Designing a nanobody against the sulfurtransferase TusA

The target is TusA, a small sulfur-carrier protein, here from a bacterium of the Terrabacteria group. Its sequence, possibly just one domain, is: MNTLDARGLSCPEPVVMLRKAMASQEPAYQIVVDNPTSRENVTRYAEHQGYQVACVEHGGEYTLSITK

The starting binder is a nanobody with the sequence: EVQLQASGGGFVQPGGSLRLSCAASGYTGSLRVMGWFRQAPGKEREFVSAITLRGRPITYYADSVKGRFTISRDNSKNTVYLQMNSLRAEDTATYYCAPSESRILTEDESYYNYWGQGTQVTVSS

The predicted pose of the binder on its target:
């Protein structure tokens, strides 16, 4: 699974990155962000698109697993 | 109030296996993640593993147990399991389960809201 890397990006770029990748209509995506705001914005967007989101936190970085 | 019952501990030789169970009861509807932590005598409590309780199961493991421990769940029983294989003396500890209302799987204990009694695991020849 390819992991999108949105660390160092600020609103709205992490959501934009995910939206672009989701054009593929894949059942699963993974994206890494480095702040709570990006974590929440990406989560909200993915859930609005009908996906479930799980988050692993380590060292202040958040890896979001986005699945149908 | 949430009640946690951790069980399945015991004595085992190095290389052996145990399966721990964590049963949750009471007010469980807000719980999103279950974590396992352990504390050996003279050491700080450390993260072992966590699993999401809703949706597709997603798991997270501490590096020290990855490949040897497997976390799983049975939502019909409100129970999470920790299968511990290839046990070593350094796995000796009291094991605690603790749920989180956050969807974040993290080693940070402050995310975990309720703590029950632990179950003792002793690995000795």
């Amino acid at each position: 699974m390819n992991t999108l890397d949105a660390r160092g990006l600020s609103c709205p770029e992490p959501v934009v990155m995910l939206r672009k990748a989701m054009a593929s209509q894949e059942p699963a995506y993974q994206i890494v962000v480095d702040n709570p705001t990006s974590r929440e914005n990406v989560t909200r967007y993915a859930e609005h698109q009908g996906y479930q989101v799980a988050c692993v936190e380590h060292g202040g970085e958040y890896t979001l697993s986005i699945t149908k | 109030e949430v009640q946690l019952q951790a069980s399945g501990g015991g004595f085992v030789q190095p290389g052996g296996s145990l399966r721990l169970s964590c049963a949750a009861s009471g007010y469980t509807g807000s719980l999103r993640v279950m974590g396992w932590f352990r504390q050996a005598p003279g050491k700080e409590r450390e993260f072992v593993s966590a699993i999401t309780l809703r949706g597709r199961p997603i798991t997270y493991y501490a590096d020290s147990v990855k490949g040897r421990f497997t976390i799983s769940r049975d939502n019909s029983k409100n129970t999470v399991y920790l299968q511990m294989n290839s046990l070593r003396a350094e796995d000796t500890a009291t094991y605690y389960c603790a749920p989180s209302e956050s969807r974040i799987l993290t080693e940070d204990e402050s995310y975990y809201n309720y703590w029950g009694q632990g179950t003792q695991v002793t690995v000795s020849s």

The site on TusA combines a helix face (R39, T43, E47) with strand residues, chiefly Q52 through H58, S65 and T67. Numbering runs sequentially along each chain, not by an antibody scheme, and residues below belong to the binder unless marked as the target's. Every structure and binding effect here, however believable, is computed rather than measured. Each round makes replacements in the best design so far, called the reference.

Q: What does R56G do in CDR2?

A: Predicted affinity holds about level, and the reference stays. Arginine rests against target T67 and hydrogen-bonds with target Q52 and K68, whereas glycine only grazes Q52. Those contacts appear dispensable in this setting.

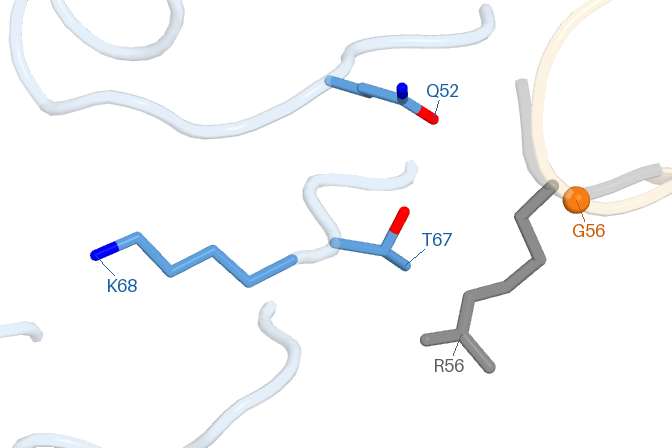
R56G, with the old side chain in gray, the new residue in orange and target Q52, T67 and K68 in blue. Here and below, any dashes link polar atoms that lie close in one sampled model; a bond that most other predictions lack is treated as absent in the text.

Q: How does E101Q in CDR3 fare?

A: The design is about as likely to bind, by the model, and is not kept. Neither residue makes lasting contact with TusA, which may be why removing the charge matters little.

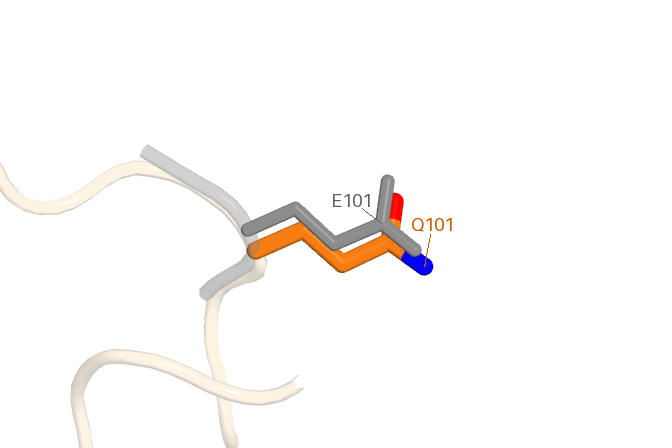
E101Q, with no target residue near enough to draw.

Q: What follows from R103S and I104N together in CDR3?

A: Predicted affinity falls sharply. In the reference, R103 forms a salt bridge with target E47, and I104 nestles against target R39, C55 and E57. With small polar residues at both positions, the binder cannot be placed reliably. This round cannot apportion the blame.

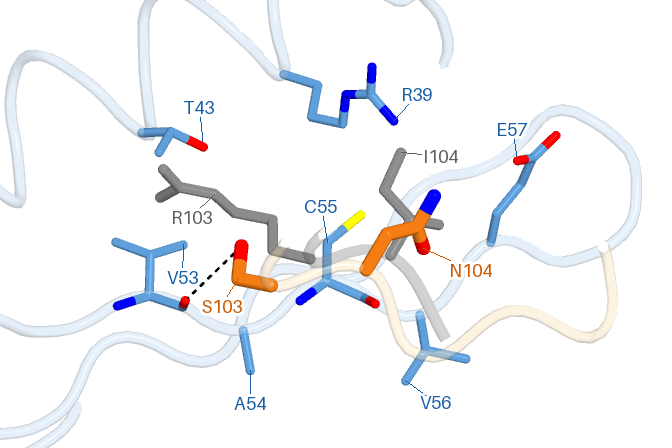
R103S and I104N, with target R39, T43 and V53 through E57.

Q: What about T52S in CDR2?

A: Predicted affinity rises, and this design becomes the reference. Serine lacks threonine's methyl group, but both merely brush target A54. Elsewhere, R103 gains packing against target V53, while R56 loses its backbone hydrogen bond to target Q52. The benefit may be indirect, since the contacts at position 52 do not explain it.

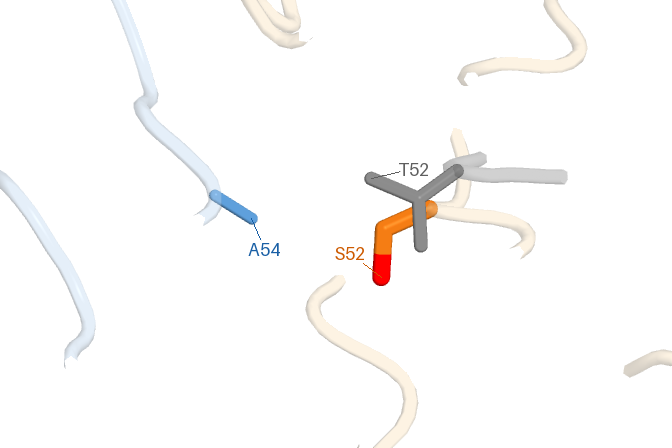
T52S beside target A54.

Q: How does CDR1 respond to R32Y?

A: By the model, the variant is far less likely to bind. Arginine only skims target E47 and V53, yet tyrosine leaves no dependable pose. A positive charge near that glutamate may help, or the rigid ring may not fit.

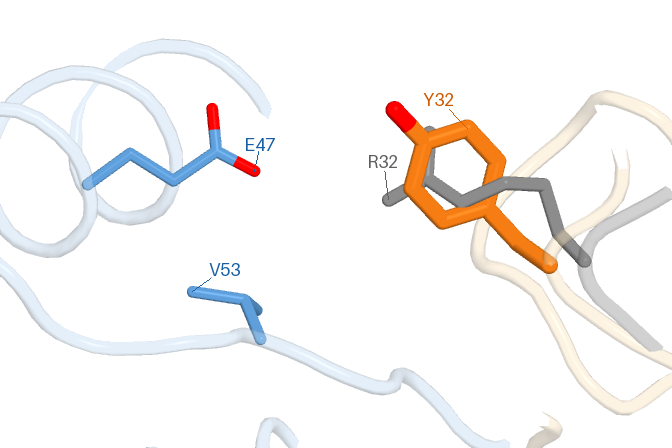
R32Y with target E47 and V53.

Q: What happens with R56N?

A: Predicted affinity falls. Arginine lies against target T67, which the shorter asparagine hardly reaches. Lost packing is at best a partial explanation, because glycine gives it up without cost in the starting design.

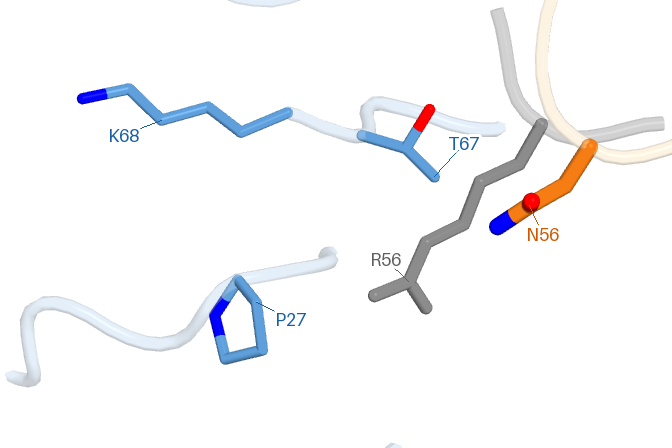
R56N with target P27, T67 and K68.

Q: What does T106P do in CDR3?

A: It brings a large fall in predicted affinity. Threonine hydrogen-bonds to target E57, and the proline variant has no convincing placement. Proline removes the hydroxyl and constrains the backbone, and either could matter.

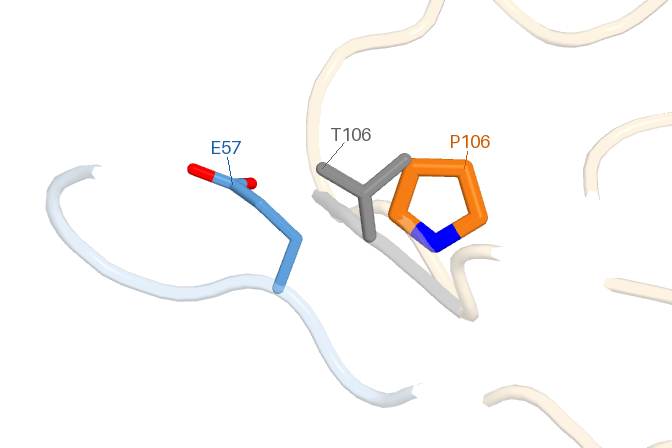
T106P laid onto the reference pose, with target E57.

Q: How does I104T fare?

A: Binding becomes much less likely, by the model. Isoleucine sits against target R39, C55 and E57, while threonine yields no trustworthy pose. Both branch near the backbone, so isoleucine's larger nonpolar surface is probably what counts. Even charged target residues offer carbon stretches for it to lean on.

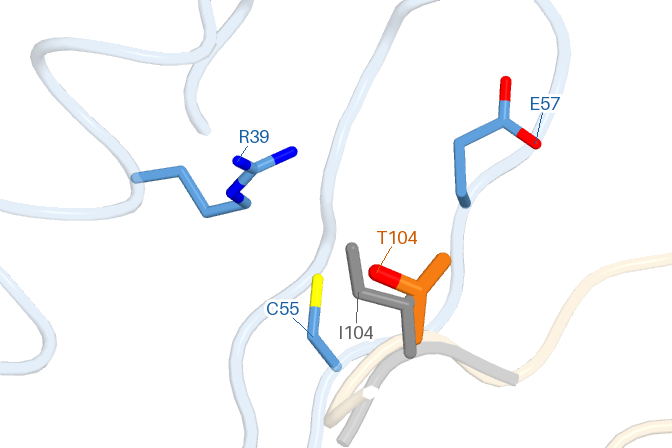
I104T laid onto the reference pose, with target R39, C55 and E57.

Q: What about T106L?

A: Predicted affinity falls steeply, and the binder's position becomes uncertain. Leucine leaves the backbone freer than proline does, but its side chain likewise cannot hydrogen-bond to target E57.

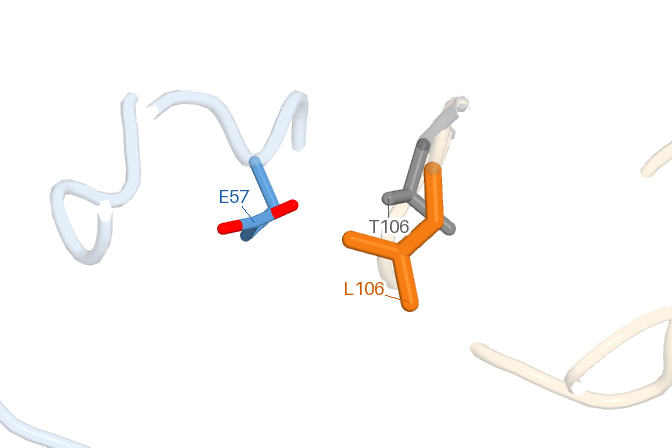
T106L overlaid on the reference pose, beside target E57.

Q: And T106I?

A: The design is far less likely to bind, by the model, and finds no settled pose. Isoleucine keeps threonine's branching but lacks its hydroxyl. Together, proline, leucine and isoleucine suggest that the hydrogen bond to target E57 is the important feature.

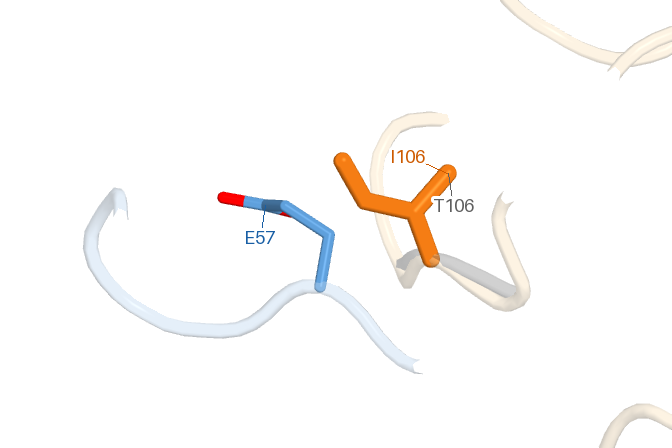
T106I overlaid on the reference pose, beside target E57.

Q: What comes of pairing S52I with R56Q?

A: Predicted affinity falls. Position 52 loses its faint touch on target A54, and glutamine trades arginine's packing for glancing contact with target Q52, T67 and K68. I58 also leaves target S65, and R103 leaves target T43 and V53. The interface seems to loosen, though either replacement could be responsible.

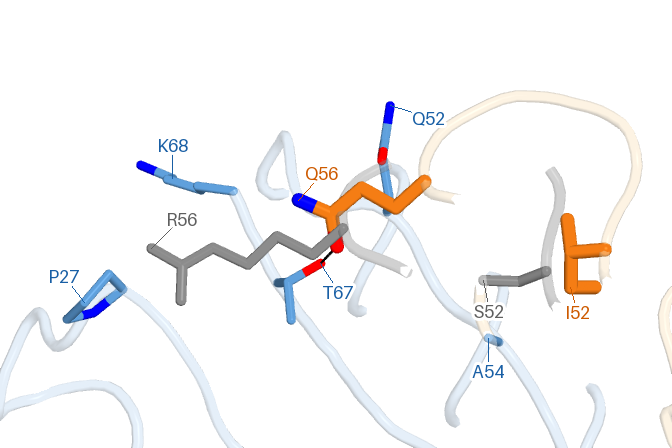
S52I and R56Q with target P27, Q52, A54, T67 and K68.

Q: What does L105I do in CDR3?

A: Predicted affinity falls a long way. Leucine covers target V56 while its backbone hydrogen-bonds to the backbone of target C55 and E57, as neighbouring strands do in a sheet. With isoleucine the binder shifts, position 105 keeps no stable contact, and R103 loses its hold on target T43, V53 and C55. Branching closer to the backbone may disturb the strand pairing.

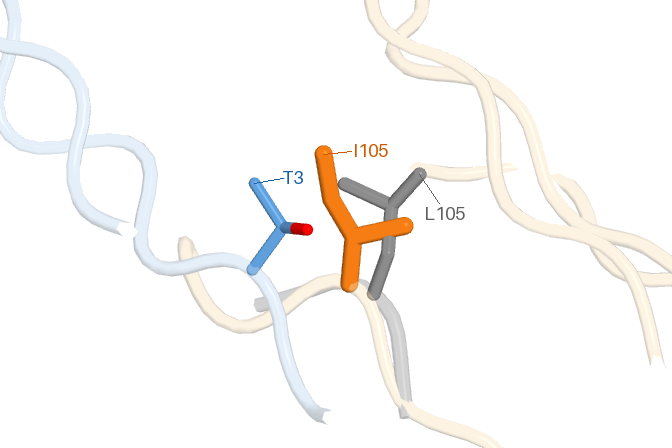
L105I, with the old binder laid onto the new pose and target T3 drawn.

Q: How does E107Y in CDR3 turn out?

A: By the model, it is much less likely to bind. Tyrosine presses against target H58, which glutamate scarcely meets, and L105 gains packing with target C55. However, framework residue Y60 loses its hydrogen bond to target H58. That trade may be unfavorable, though it does not clearly explain so large a fall.

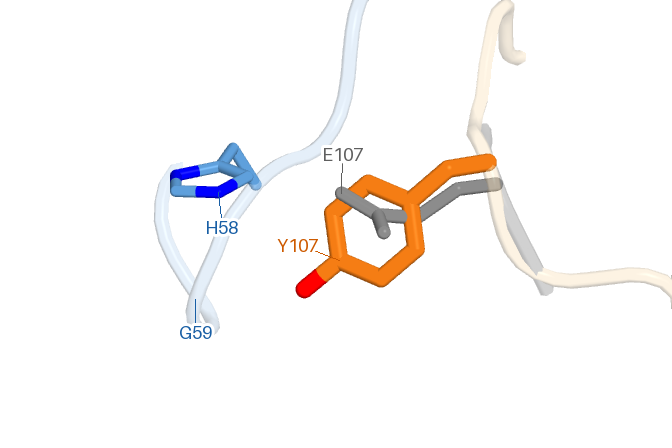
E107Y with target H58 and G59.

Q: What happens when G55Y in CDR2 accompanies R103M?

A: Predicted affinity falls sharply, and no reliable pose emerges. In the reference, G55 lightly touches target Q52, while R103 lies against target T43 and V53, forms its salt bridge with target E47 and pairs backbones with target C55. Tyrosine may crowd the loop and methionine removes a charge, but their effects cannot be separated.

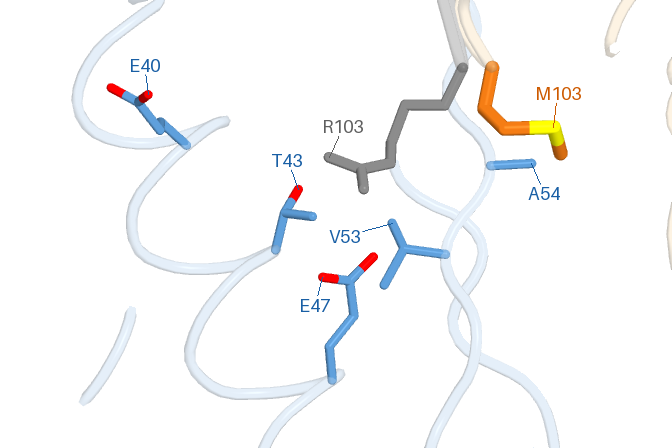
R103M with target E40, T43, E47, V53 and A54.

Q: What about I58F in CDR2?

A: Predicted affinity is essentially unchanged, so the reference stands. Isoleucine contacts target A54 and S65, and phenylalanine keeps only A54. R56 gains a hydrogen bond to target T67, but Y60 loses its bond to target H58 and R103 its packing with target T43 and V53. Gains and losses may offset each other.

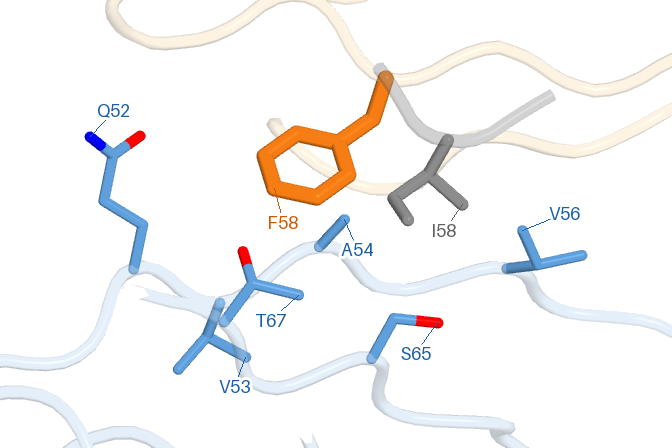
I58F with nearby target residues, including A54, V56, S65 and T67.

Q: What results from P57A in CDR2 together with R103L?

A: The design is more likely to bind, by the model, and becomes the reference. Neither residue at position 57 steadily touches TusA. L103 retains the backbone hydrogen bond with target C55 but gives up the salt bridge to target E47 and the packing against target T43 and V53. The salt bridge is thus dispensable here. The contacts do not explain the gain, and neither replacement can be credited alone.

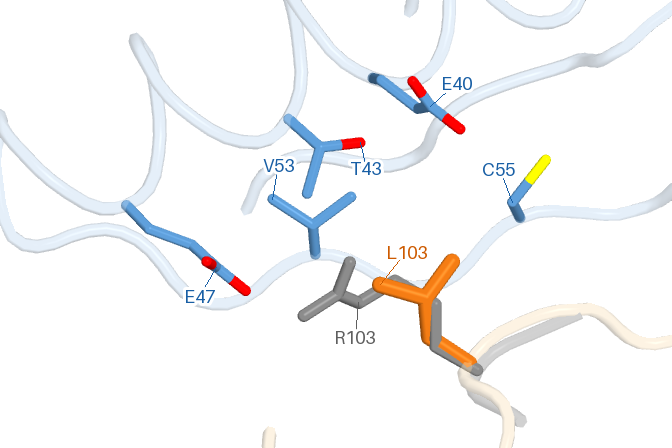
R103L with target E40, T43, E47, V53 and C55.

Q: How does L105Q fare?

A: Predicted affinity falls greatly, and the binder cannot be positioned with confidence. Glutamine could in principle make the same backbone bonds to target C55 and E57, but it is a polar partner for target V56. Taken with isoleucine, this suggests that leucine's shape matters as well as its nonpolar character.

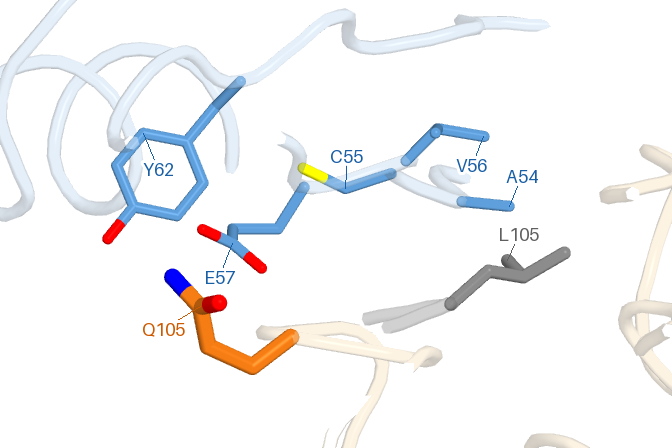
L105Q laid onto the reference pose, with target A54 through E57 and Y62.

The best design carries T52S, P57A and R103L. Its predicted affinity is far above that of the start, and its interface is modelled with moderate confidence. Its sequence is: EVQLQASGGGFVQPGGSLRLSCAASGYTGSLRVMGWFRQAPGKEREFVSAISLRGRAITYYADSVKGRFTISRDNSKNTVYLQMNSLRAEDTATYYCAPSESLILTEDESYYNYWGQGTQVTVSS

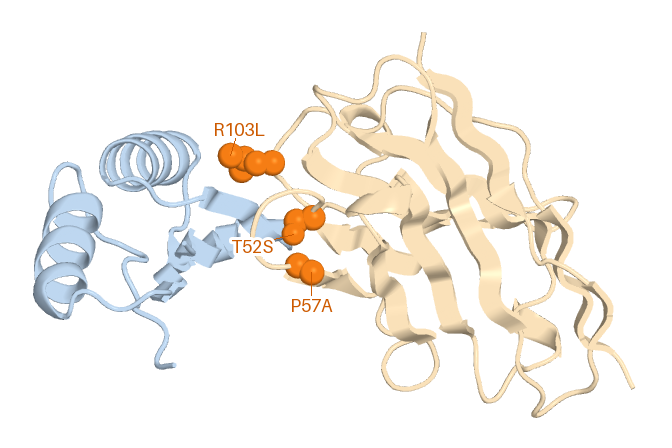
The final complex, with the target pale blue, the binder pale orange and side chains that differ from the start as orange spheres.

The predictions favor a binder whose CDR3 runs along the target strand, with the backbone at positions 103 and 105 bonding to target C55 and E57. They favor a sizeable nonpolar isoleucine at 104, leucine at 105 over target V56, and a hydrogen-bonding threonine at 106 for target E57. Position 103 needs no charge, at least when leucine there accompanies A57.

Around this core, the favored design has a small serine at 52, R32 bonding to the backbone of target V53, R56 against target T67, a nonpolar residue at 58 over target A54, and Y60 meeting target V56 and H58. The predictions argue against polar replacements at 104 or 105, isoleucine at 105, nonpolar residues at 106, and tyrosine at 32 or 107.